Side-chain swaps in a minibinder against Euglena small ribosomal subunit protein uS9c

Target, uS9c: MKLNSIEVIGKRKSSIAKIILFLPKDGGGEILINGEKAFNYLQNNLRTLKVVCSPFELLNINNYKVHAYVKGGGLSGQADAIKLAISKSLSVFIEKEDKKKLKVNGFLTRNSLCKERRKYGLKKARKAPQFSKR

Starting binder, 91 residues: SEEEEEEEEEDEKLKKKYVDEMEKLVEKAMKLKKKVEEEGDEEAKEEMEKSLRKFKKTLSKVAQLIDDDDDDENLDRATRIVRKFIKYFNQ

Computed backbone of the complex, before any changes:
């Protein structure tokens, strides 16, 4: 048995994406969403397509194939969920410098609205010397 | 909050647990592969395949826990183990 793929789930708002990332072999990097080519599924919206492709563009790689299965939310939220799942799946395969690029550019960060605990000022109030800021 | 600090610690412990398991599964599979190649042992082959399937599932669990908060030593370990797997098993 070979390690040919991994499966990761990404969530953004009400959108859930399960992606299967296929390791590079002999095929070019094609992204399918719910059985359709990504551009067609995303209704020919280049901005949304760029979001889905952005982890690959950031790292200048193009030989990973992705099958995405999405539900919930709108196409923008679904694209964000796919982007997160792709970024997480790539992170176990890529070099440390490329992992850093993903982290620095916010590709592994959940949207602030999806992380209510981190959205609460209590974390900053607890960590920060709150009384010194008054 | 304390609740979030405890959650982050739990996630790091989970990541380490899964990465430790990945390492054990790869080492076990490497030993079994040698036995399969030298003896044609069908039982060792099935046990090797089971270990590789579990490795794939465990790797997905590690990937699921990745975030942007830390310099993630466990993630770097996982990547090294994955490269070892690919070198030895993916031909």
């Amino acid at each position: 048995m070979k390690l040919n793929s991994i499966e990761v789930i990404g969530k953004r708002k009400s959108s859930i994406a399960k992606i299967i990332l296929f390791l590079p072999k002999d095929g070019g990097g094609e992204i399918l969403i719910n059985g359709e080519k990504a551009f067609n599924y995303l209704q020919n919206n280049l901005r949304t397509l760029k979001v889905v492709c952005s982890p690959f563009e950031l790292l200048n790689i193009n030989n990973y194939k992705v099958h995405a299965y999405v539900k919930g939310g709108g196409l923008s939220g679904q694209a964000d969920a796919i982007k997160l799942a792709i970024s997480k799946s790539l992170s176990v395969f890529i070099e440390k410098e490329d992992k850093k690029k993903l982290k620095v550019n916010g590709f592994l960060t959940r949207n602030s609205l999806c992380k209510e605990r981190r959205k609460y000022g209590l974390k900053k109030a607890r960590k920060a010397p709150q009384f010194s800021k008054r | 909050s304390e609740e979030e600090e405890e959650e982050e610690e739990e996630d790091e412990k989970l990541k380490k647990k899964y990465v430790d398991e990945m390492e054990k599964l790869v080492e076990k599979a490497m030993k079994l592969k040698k036995k399969v190649e030298e003896e044609g042992d069908e039982e060792a082959k099935e046990e090797m395949e089971k270990s590789l399937r579990k490795f794939k599932k465990t790797l997905s669990k590690v990937a699921q826990l990745i975030d942007d908060d830390d310099d993630d030593e466990n993630l770097d370990r996982a990547t090294r183990i994955v490269r070892k797997f690919i070198k030895y098993f993916n031909q």

In the starting model, binder helices 2 and 3 covered a nonpolar patch formed by target Met1, Leu3, Ile6, Val92 and Phe93. The acidic loop between these helices and the start of helix 3 faced target Lys96, Lys99, Lys103 and Leu108, while helix 1 approached the target's basic tail.

All structures and binding effects described here were computed, not measured. Each mutant was compared with its parent, the best design so far, and only improvements were carried forward.

The first mutant combined Ser1 to Tyr with Glu7 to Leu. Binder Ser1 had grazed target Leu122, and binder Glu7 had no steady partner. With these swaps, the complex was predicted to be less stable. Neither new residue held a contact, leaving the loss largely unexplained.

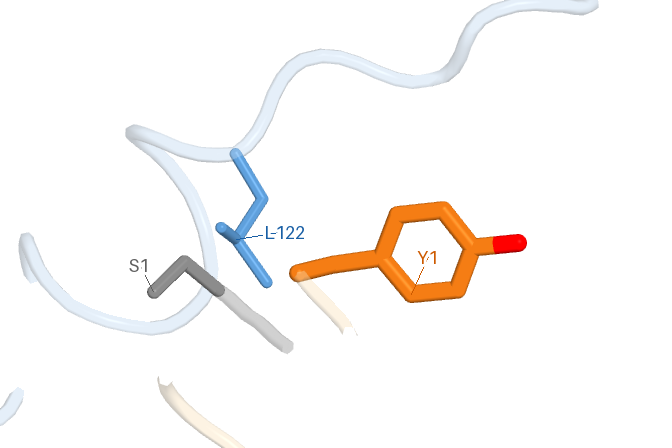
Binder Ser1 to Tyr near target Leu122, with the old side chain gray, the new one orange and the target blue. In every panel, a dashed line is a polar contact in that particular model; the description keeps to bonds found in a majority of the models.

Glu8 to Ile was paired with Asp67 to Thr. Binder Glu8 had brushed target Arg118 and Lys123, and Asp67, in the loop, target Leu108. The predicted effect was stronger binding, and this mutant became the parent. Thr67 packed against target Arg110, binder Asp69 gained a salt bridge to that arginine, and binder Asp68 formed a backbone hydrogen bond with target Leu108. A better-seated loop probably contributed.

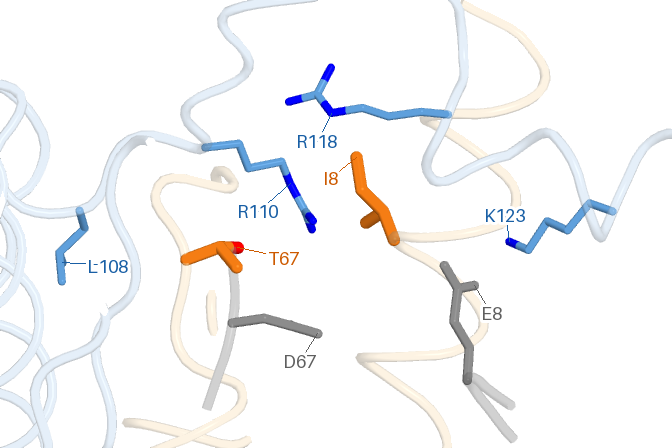
Binder Asp67 to Thr and Glu8 to Ile, with target Leu108, Arg110, Arg118 and Lys123.

Next came Leu59 to Phe and Asp68 to Gln. Leu59, on helix 2, had nestled among target Leu3, Ile6, Val92 and Phe93, while Asp68 lay against target Leu108 and Thr109. The pair sharply lowered predicted affinity. Phe59 kept the same neighbors, but the loop lost its bonds to target Leu108 and Arg110. Either a crowding ring or a loosened loop could have been responsible.

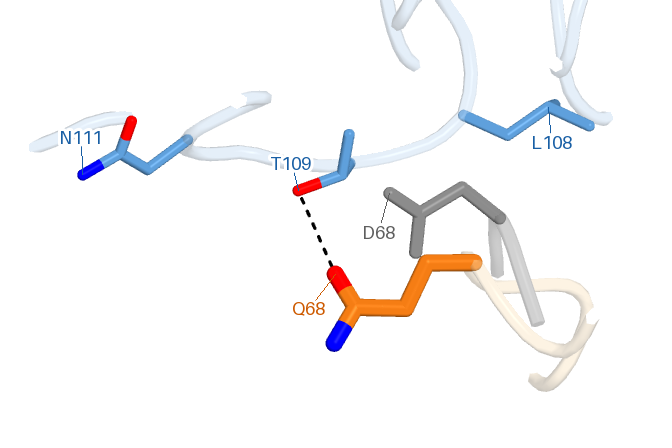
Binder Asp68 to Gln, with target Leu108, Thr109 and Asn111.

Ile8 to Glu, Leu52 to Phe and Asp76 to Glu altered residues that had, respectively, grazed target Arg110, touched target Met1 and formed salt bridges with target Lys96 and Lys99. The variant showed essentially unchanged binding in the model. Phe52 stayed on target Met1, and Glu76 kept the bridge to target Lys99. Tolerance of the reversal at position 8 suggested, without proving, that Thr67 had mattered more in the earlier gain.

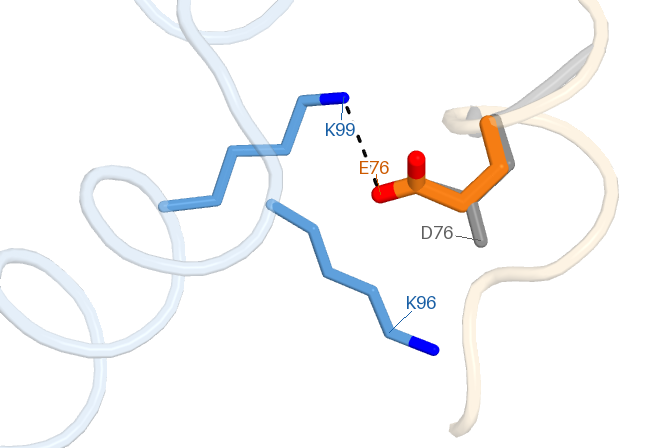
Binder Asp76 to Glu, with target Lys96 and Lys99.

Glu7 to Asn accompanied Leu59 to Lys, replacing the binder's contacts with target Lys119 and the nonpolar patch. With both swaps, the complex was expected to be less stable. Lys59 hydrogen-bonded to the backbone of target Ser5, the binder shifted, and its loop released target Arg110. A charge probably suited this oily surface poorly.

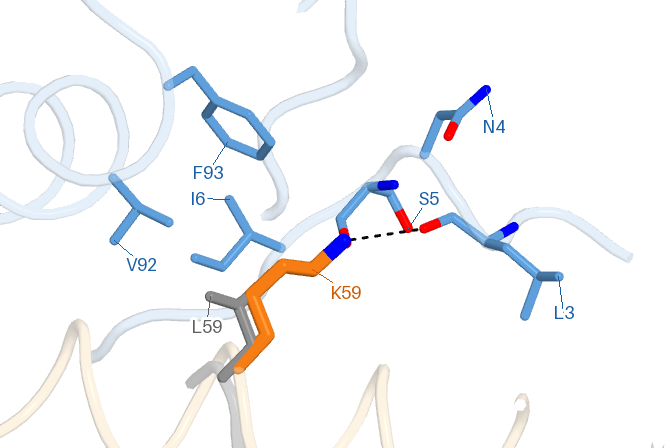
Binder Leu59 to Lys, with target Leu3, Ser5, Ile6, Val92 and Phe93.

Glu4 to Arg was tried with Phe89 to Ile. Binder Glu4 had paired with target Lys115, and Phe89, ending helix 3, had skimmed target Met1 and Lys2. Predicted binding became neither stronger nor weaker. Arg4 sat near the like charge of target Arg118, Ile89 had no steady partner, and the binder moved, losing a salt bridge to target Arg110. The contacts did not explain this tolerance.

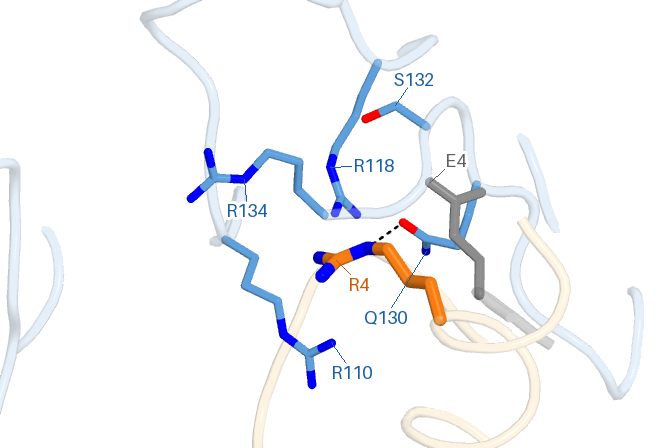
Binder Glu4 to Arg, with target Arg110, Arg118, Gln130 and Arg134.

Another mutant carried Glu6 to Lys and Lys56 to His. Binder Glu6 had lacked a steady contact, whereas Lys56, on helix 2, touched target Leu3 and hydrogen-bonded to target Ser5. The swaps raised computed affinity and were kept. His56 lay against target Met1 and Leu3, where a compact ring may have fitted better than a charged chain. Lys6 found no partner but could have eased repulsion within acidic helix 1.

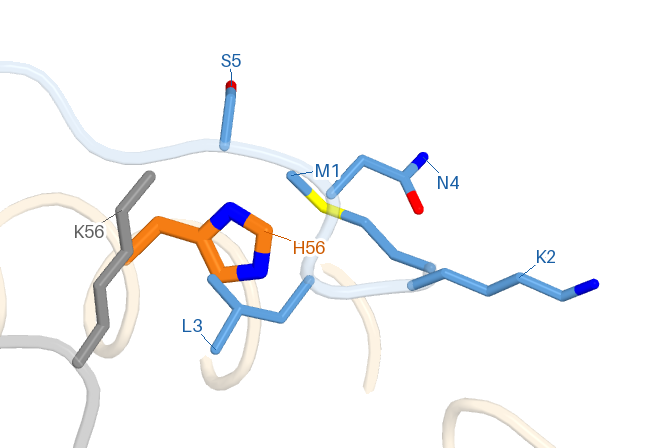
Binder Lys56 to His, with target Met1, Leu3 and Ser5.

Ser60 to Asn was combined with Asp71 to Asn. Ser60 had hydrogen-bonded to the backbone of target Glu7, and Asp71 had no lasting contact. This variant showed about the same predicted binding. Asn60 preserved the bond and added packing on the same residue, so either polar side chain apparently served. Asn71 remained free of the target.

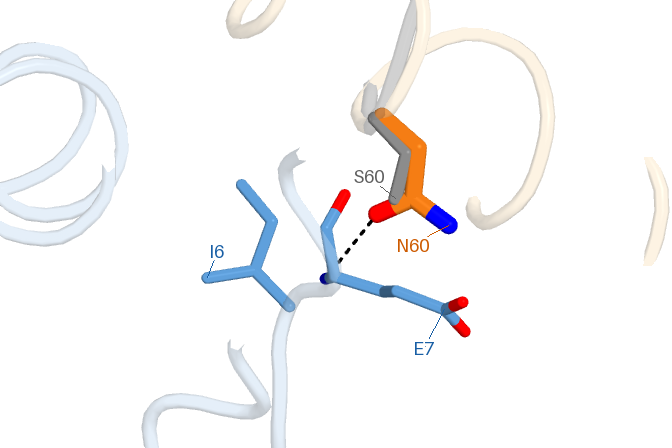
Binder Ser60 to Asn, with target Ile6 and Glu7.

Leu59 to Phe, Leu75 to Ile and Phe85 to Pro came together. Leu59 had occupied the nonpolar patch; on helix 3, Leu75 had met target Ser91, Val92 and Lys99, and Phe85 target Leu3. The resulting complex was predicted to be far less stable. Phe59 lost target Leu3, and Ile75 scarcely reached its partners. Pro85 still touched target Leu3, but proline lacks the backbone hydrogen that helices use and may have distorted helix 3.

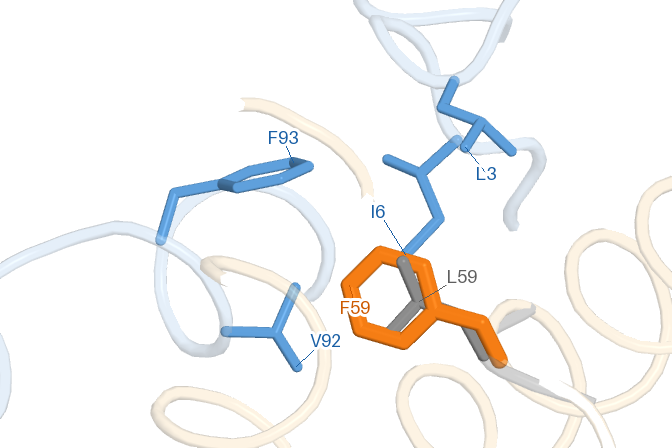
Binder Leu59 to Phe, with target Leu3, Ile6, Val92 and Phe93.

Ile66 to Ser and Leu75 to Ala changed two residues that had shared target Ser91, with Ile66 also reaching target Leu108. The expected effect on binding was negligible. Ser66 hydrogen-bonded to target Ser91, Ala75 made a backbone hydrogen bond with target Lys99, and binder Ala63 settled against target Val92. These gains plausibly offset the lost nonpolar bulk.

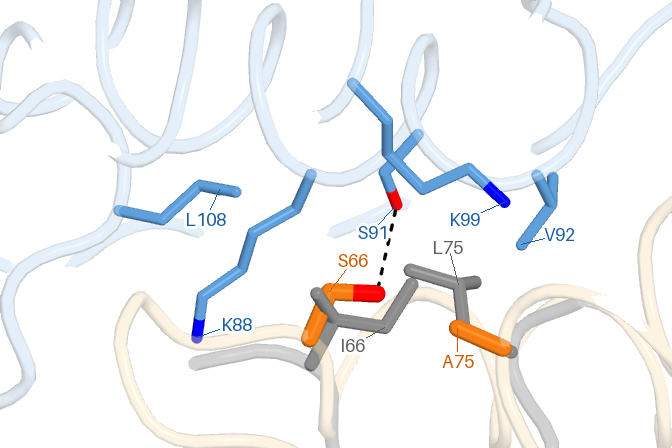
Binder Ile66 to Ser and Leu75 to Ala, with target Lys88, Ser91, Val92, Lys99 and Leu108.

Glu7 to Ala, Asp76 to Trp and Phe89 to Gln followed. In this parent, binder Glu7 paired with target Arg110 and Asp76 with target Lys96 and Lys99, while Phe89 grazed the target's first residues. The combination greatly lowered modelled affinity. Trp76 touched both lysines without balancing their charge, and Gln89 bonded to the backbone of target Leu3. Lost salt bridges were a likely cause, although polarity at position 89 may also have hurt.

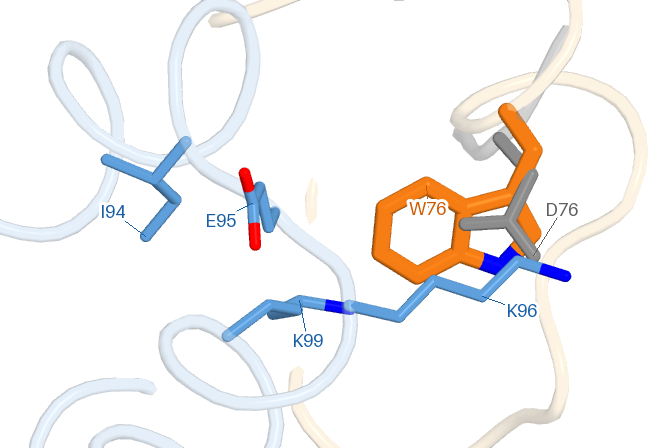
Binder Asp76 to Trp, with target Ile94, Glu95, Lys96 and Lys99.

Asp68 to Glu was joined by Phe85 to Met. Asp68 had fitted against target Lys103, Leu108 and Thr109, and Phe85 against target Leu3. The variant showed reduced binding in the prediction. Glu68 retained the backbone bond to target Leu108 but left target Lys103, and Met85 stayed on target Leu3. The longer acid or the missing ring may have loosened the fit.

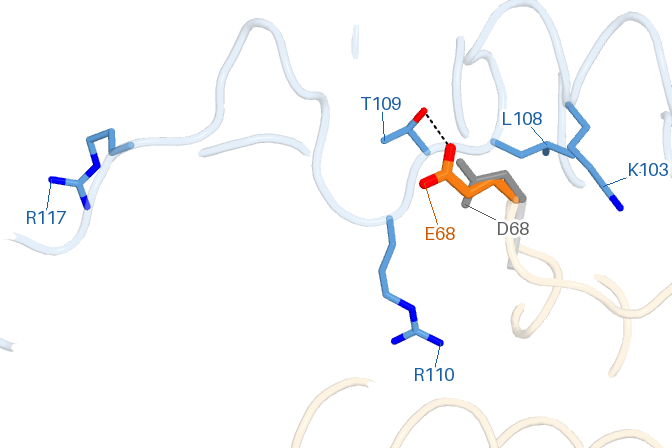
Binder Asp68 to Glu, with target Lys103, Leu108, Thr109 and Arg110.

Glu7 to Ala was then grouped with Ala63 to Gly and Asp68 to Asn. The two binder acids had engaged target Arg110 and the stretch around target Leu108, and Ala63 had lightly touched target Ile6, Val8, Lys88 and Val92. With all three swaps, the computed complex was less stable. Asn68 bonded to the target backbone, but binder positions 7 and 69 both lost their bridges to target Arg110. Weaker charge pairing, or a flexible glycine in helix 2, could have accounted for the decline.

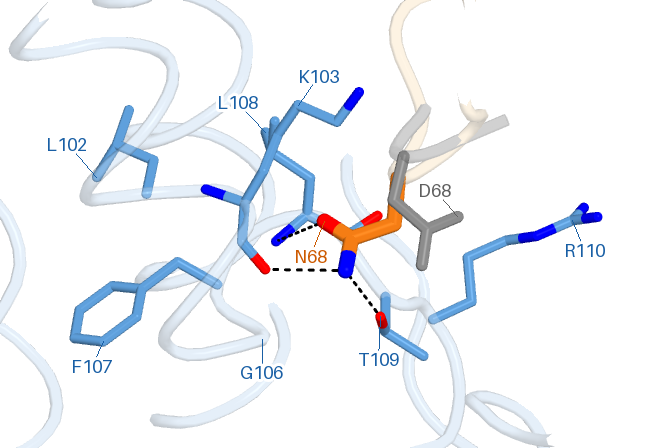
Binder Asp68 to Asn, with target Lys103, Leu108, Thr109 and Arg110.

Glu4 to Met was paired with Ile86 to Trp. Binder Glu4 had by now formed a salt bridge with target Arg117, and Ile86 just reached target Leu3 and Leu23. The predicted effect was weaker binding. Trp86 pressed against both leucines, while Met4 only brushed target Arg110 and Cys114. The extra packing apparently did not repay the lost charge pair, or the large ring carried its own cost.

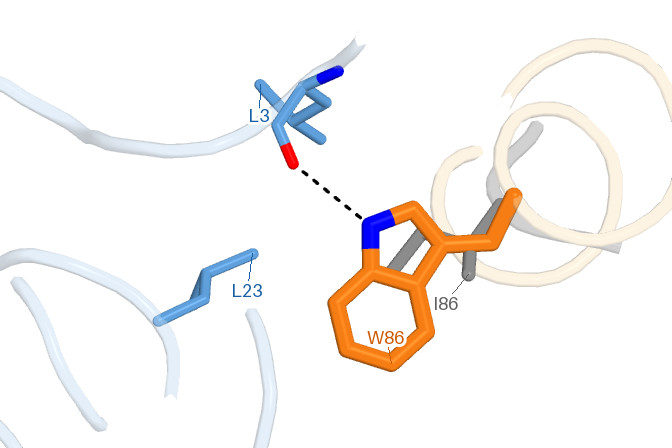
Binder Ile86 to Trp, with target Leu3 and Leu23.

Glu49 to Lys and Ser60 to Gln both lay on helix 2, where Glu49 had skimmed target Met1 and Ser60 had bonded to target Glu7. They left computed affinity about where it was. Lys49 remained peripheral, and Gln60 kept the bond while also touching target Ile6. The hydrogen bond again seemed to matter more than side-chain length.

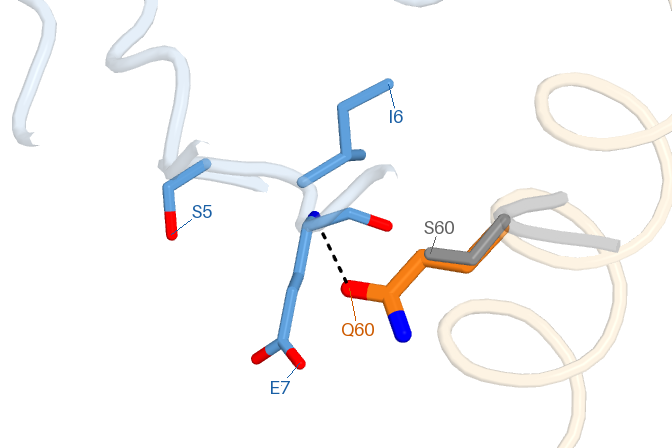
Binder Ser60 to Gln, with target Ser5, Ile6 and Glu7.

Leu59 to Tyr was made with Ile66 to Val. Leu59 had contacted target Leu3, Ile6 and Val92, and Ile66 target Ser91 and Leu108. This variant showed much weaker predicted binding. Tyr59 kept its neighbors, but Val66 lost target Ser91, and the binder's salt bridges to target Lys103 and Arg110 disappeared. Since position 66 had tolerated serine in another mutant, the bulky ring at 59 was the likelier cause.

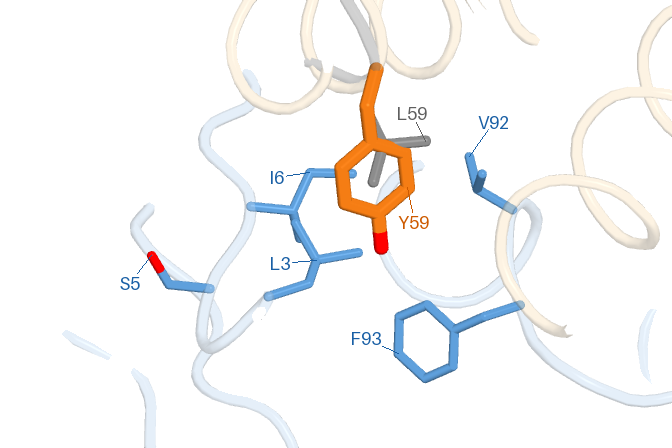
Binder Leu59 to Tyr, with target Leu3, Ile6, Val92 and Phe93.

Asp11 to Glu, Ser60 to Asn and Asp70 to Ser were introduced together. Asp11 had paired with target Arg110, Ser60 had bonded to target Glu7, and Asp70 had made a backbone hydrogen bond with target Lys103. The complex was predicted to be more stable, and this mutant became the parent. Glu11 kept its bridge, Asn60 added packing, binder Asp68 took up a backbone bond with target Lys103, and binder Thr79 reached target Phe93. Asn60 had appeared in a neutral mutant, so the other swaps, or the combination, probably mattered.

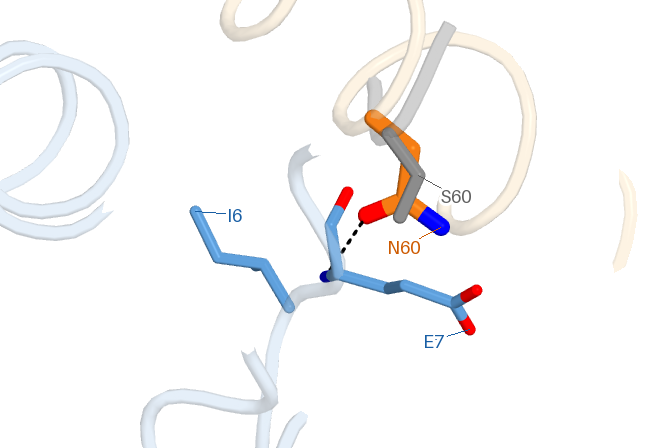
Binder Ser60 to Asn, beside target Ile6 and Glu7.

Leu52 to Met accompanied Gln64 to Leu. Leu52 had rested on target Met1, and Gln64 had both touched target Ile9 and hydrogen-bonded to its backbone. Binding was expected to be neither stronger nor weaker. Both new residues kept their packing, and Leu64 retained a backbone bond with target Lys88, so the lost side-chain hydrogen bond appeared dispensable.

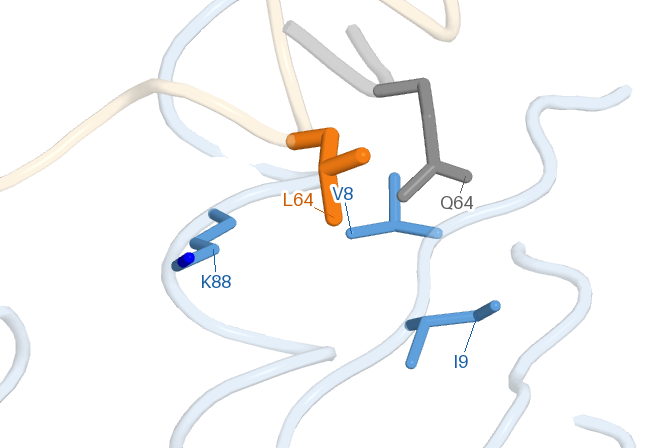
Binder Gln64 to Leu, with target Val8, Ile9 and Lys88.

Ser70 to Asp was combined with Phe89 to Asn. Ser70 had made only glancing contact with target Lys103, as had Phe89 with target Met1 and Lys2. The swaps steeply lowered predicted affinity. Asn89 bonded to the backbone of target Met1, but binder Asn90 no longer lay against target Leu3, nor binder Asp76 against target Lys96. Asp70 had been present in earlier parents, which suggested that a polar residue at 89 unsettled the end of helix 3, though neither swap was tested alone.

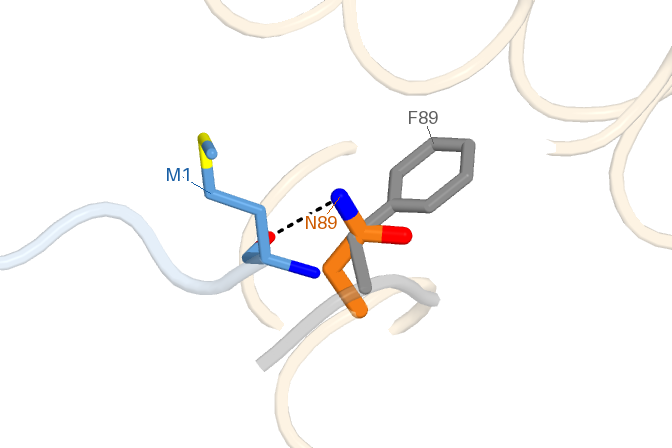
Binder Phe89 to Asn, with target Met1.

The best design carried Glu6 to Lys, Glu8 to Ile, Asp11 to Glu, Lys56 to His, Ser60 to Asn, Asp67 to Thr and Asp70 to Ser. It was predicted to bind far better than the starting binder, and its interface was modelled with confidence.

Final binder: SEEEEKEIEEEEKLKKKYVDEMEKLVEKAMKLKKKVEEEGDEEAKEEMEKSLRKFHKTLNKVAQLITDDSDDENLDRATRIVRKFIKYFNQ

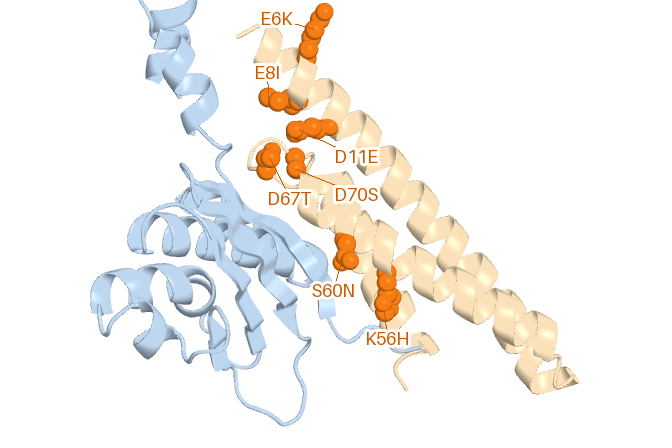
The final complex, with the target pale blue, the binder pale orange and side chains that differ from the start as orange spheres.

Because swaps always came in groups, the preferences of single positions remained inferences. Over the target's nonpolar patch, the predictions favored leucine at binder position 59, supported by His56, Thr79, Val82, Phe85 and a nonpolar residue at 52. Along the target strand, binder position 60 accepted serine, asparagine or glutamine, each donating a hydrogen bond to the backbone of target Glu7. On the basic face, the favored binder placed Thr67 against target Arg110 and Asp68 against target Leu108, with acids at 11 and 69 for target Arg110, at 72 for target Lys103 and at 76 for target Lys99.

The predictions disfavored mutants with an aromatic ring or lysine at binder position 59, any tested replacement of binder Glu7 or Asp68, tryptophan at 76 or 86, an amide at 89, or proline or glycine within the contacting helices. Binder positions 49, 64, 66 and 71 appeared more forgiving. Overall, the predictions favored a close-fitting nonpolar center flanked by acids paired with the target's lysines and Arg110.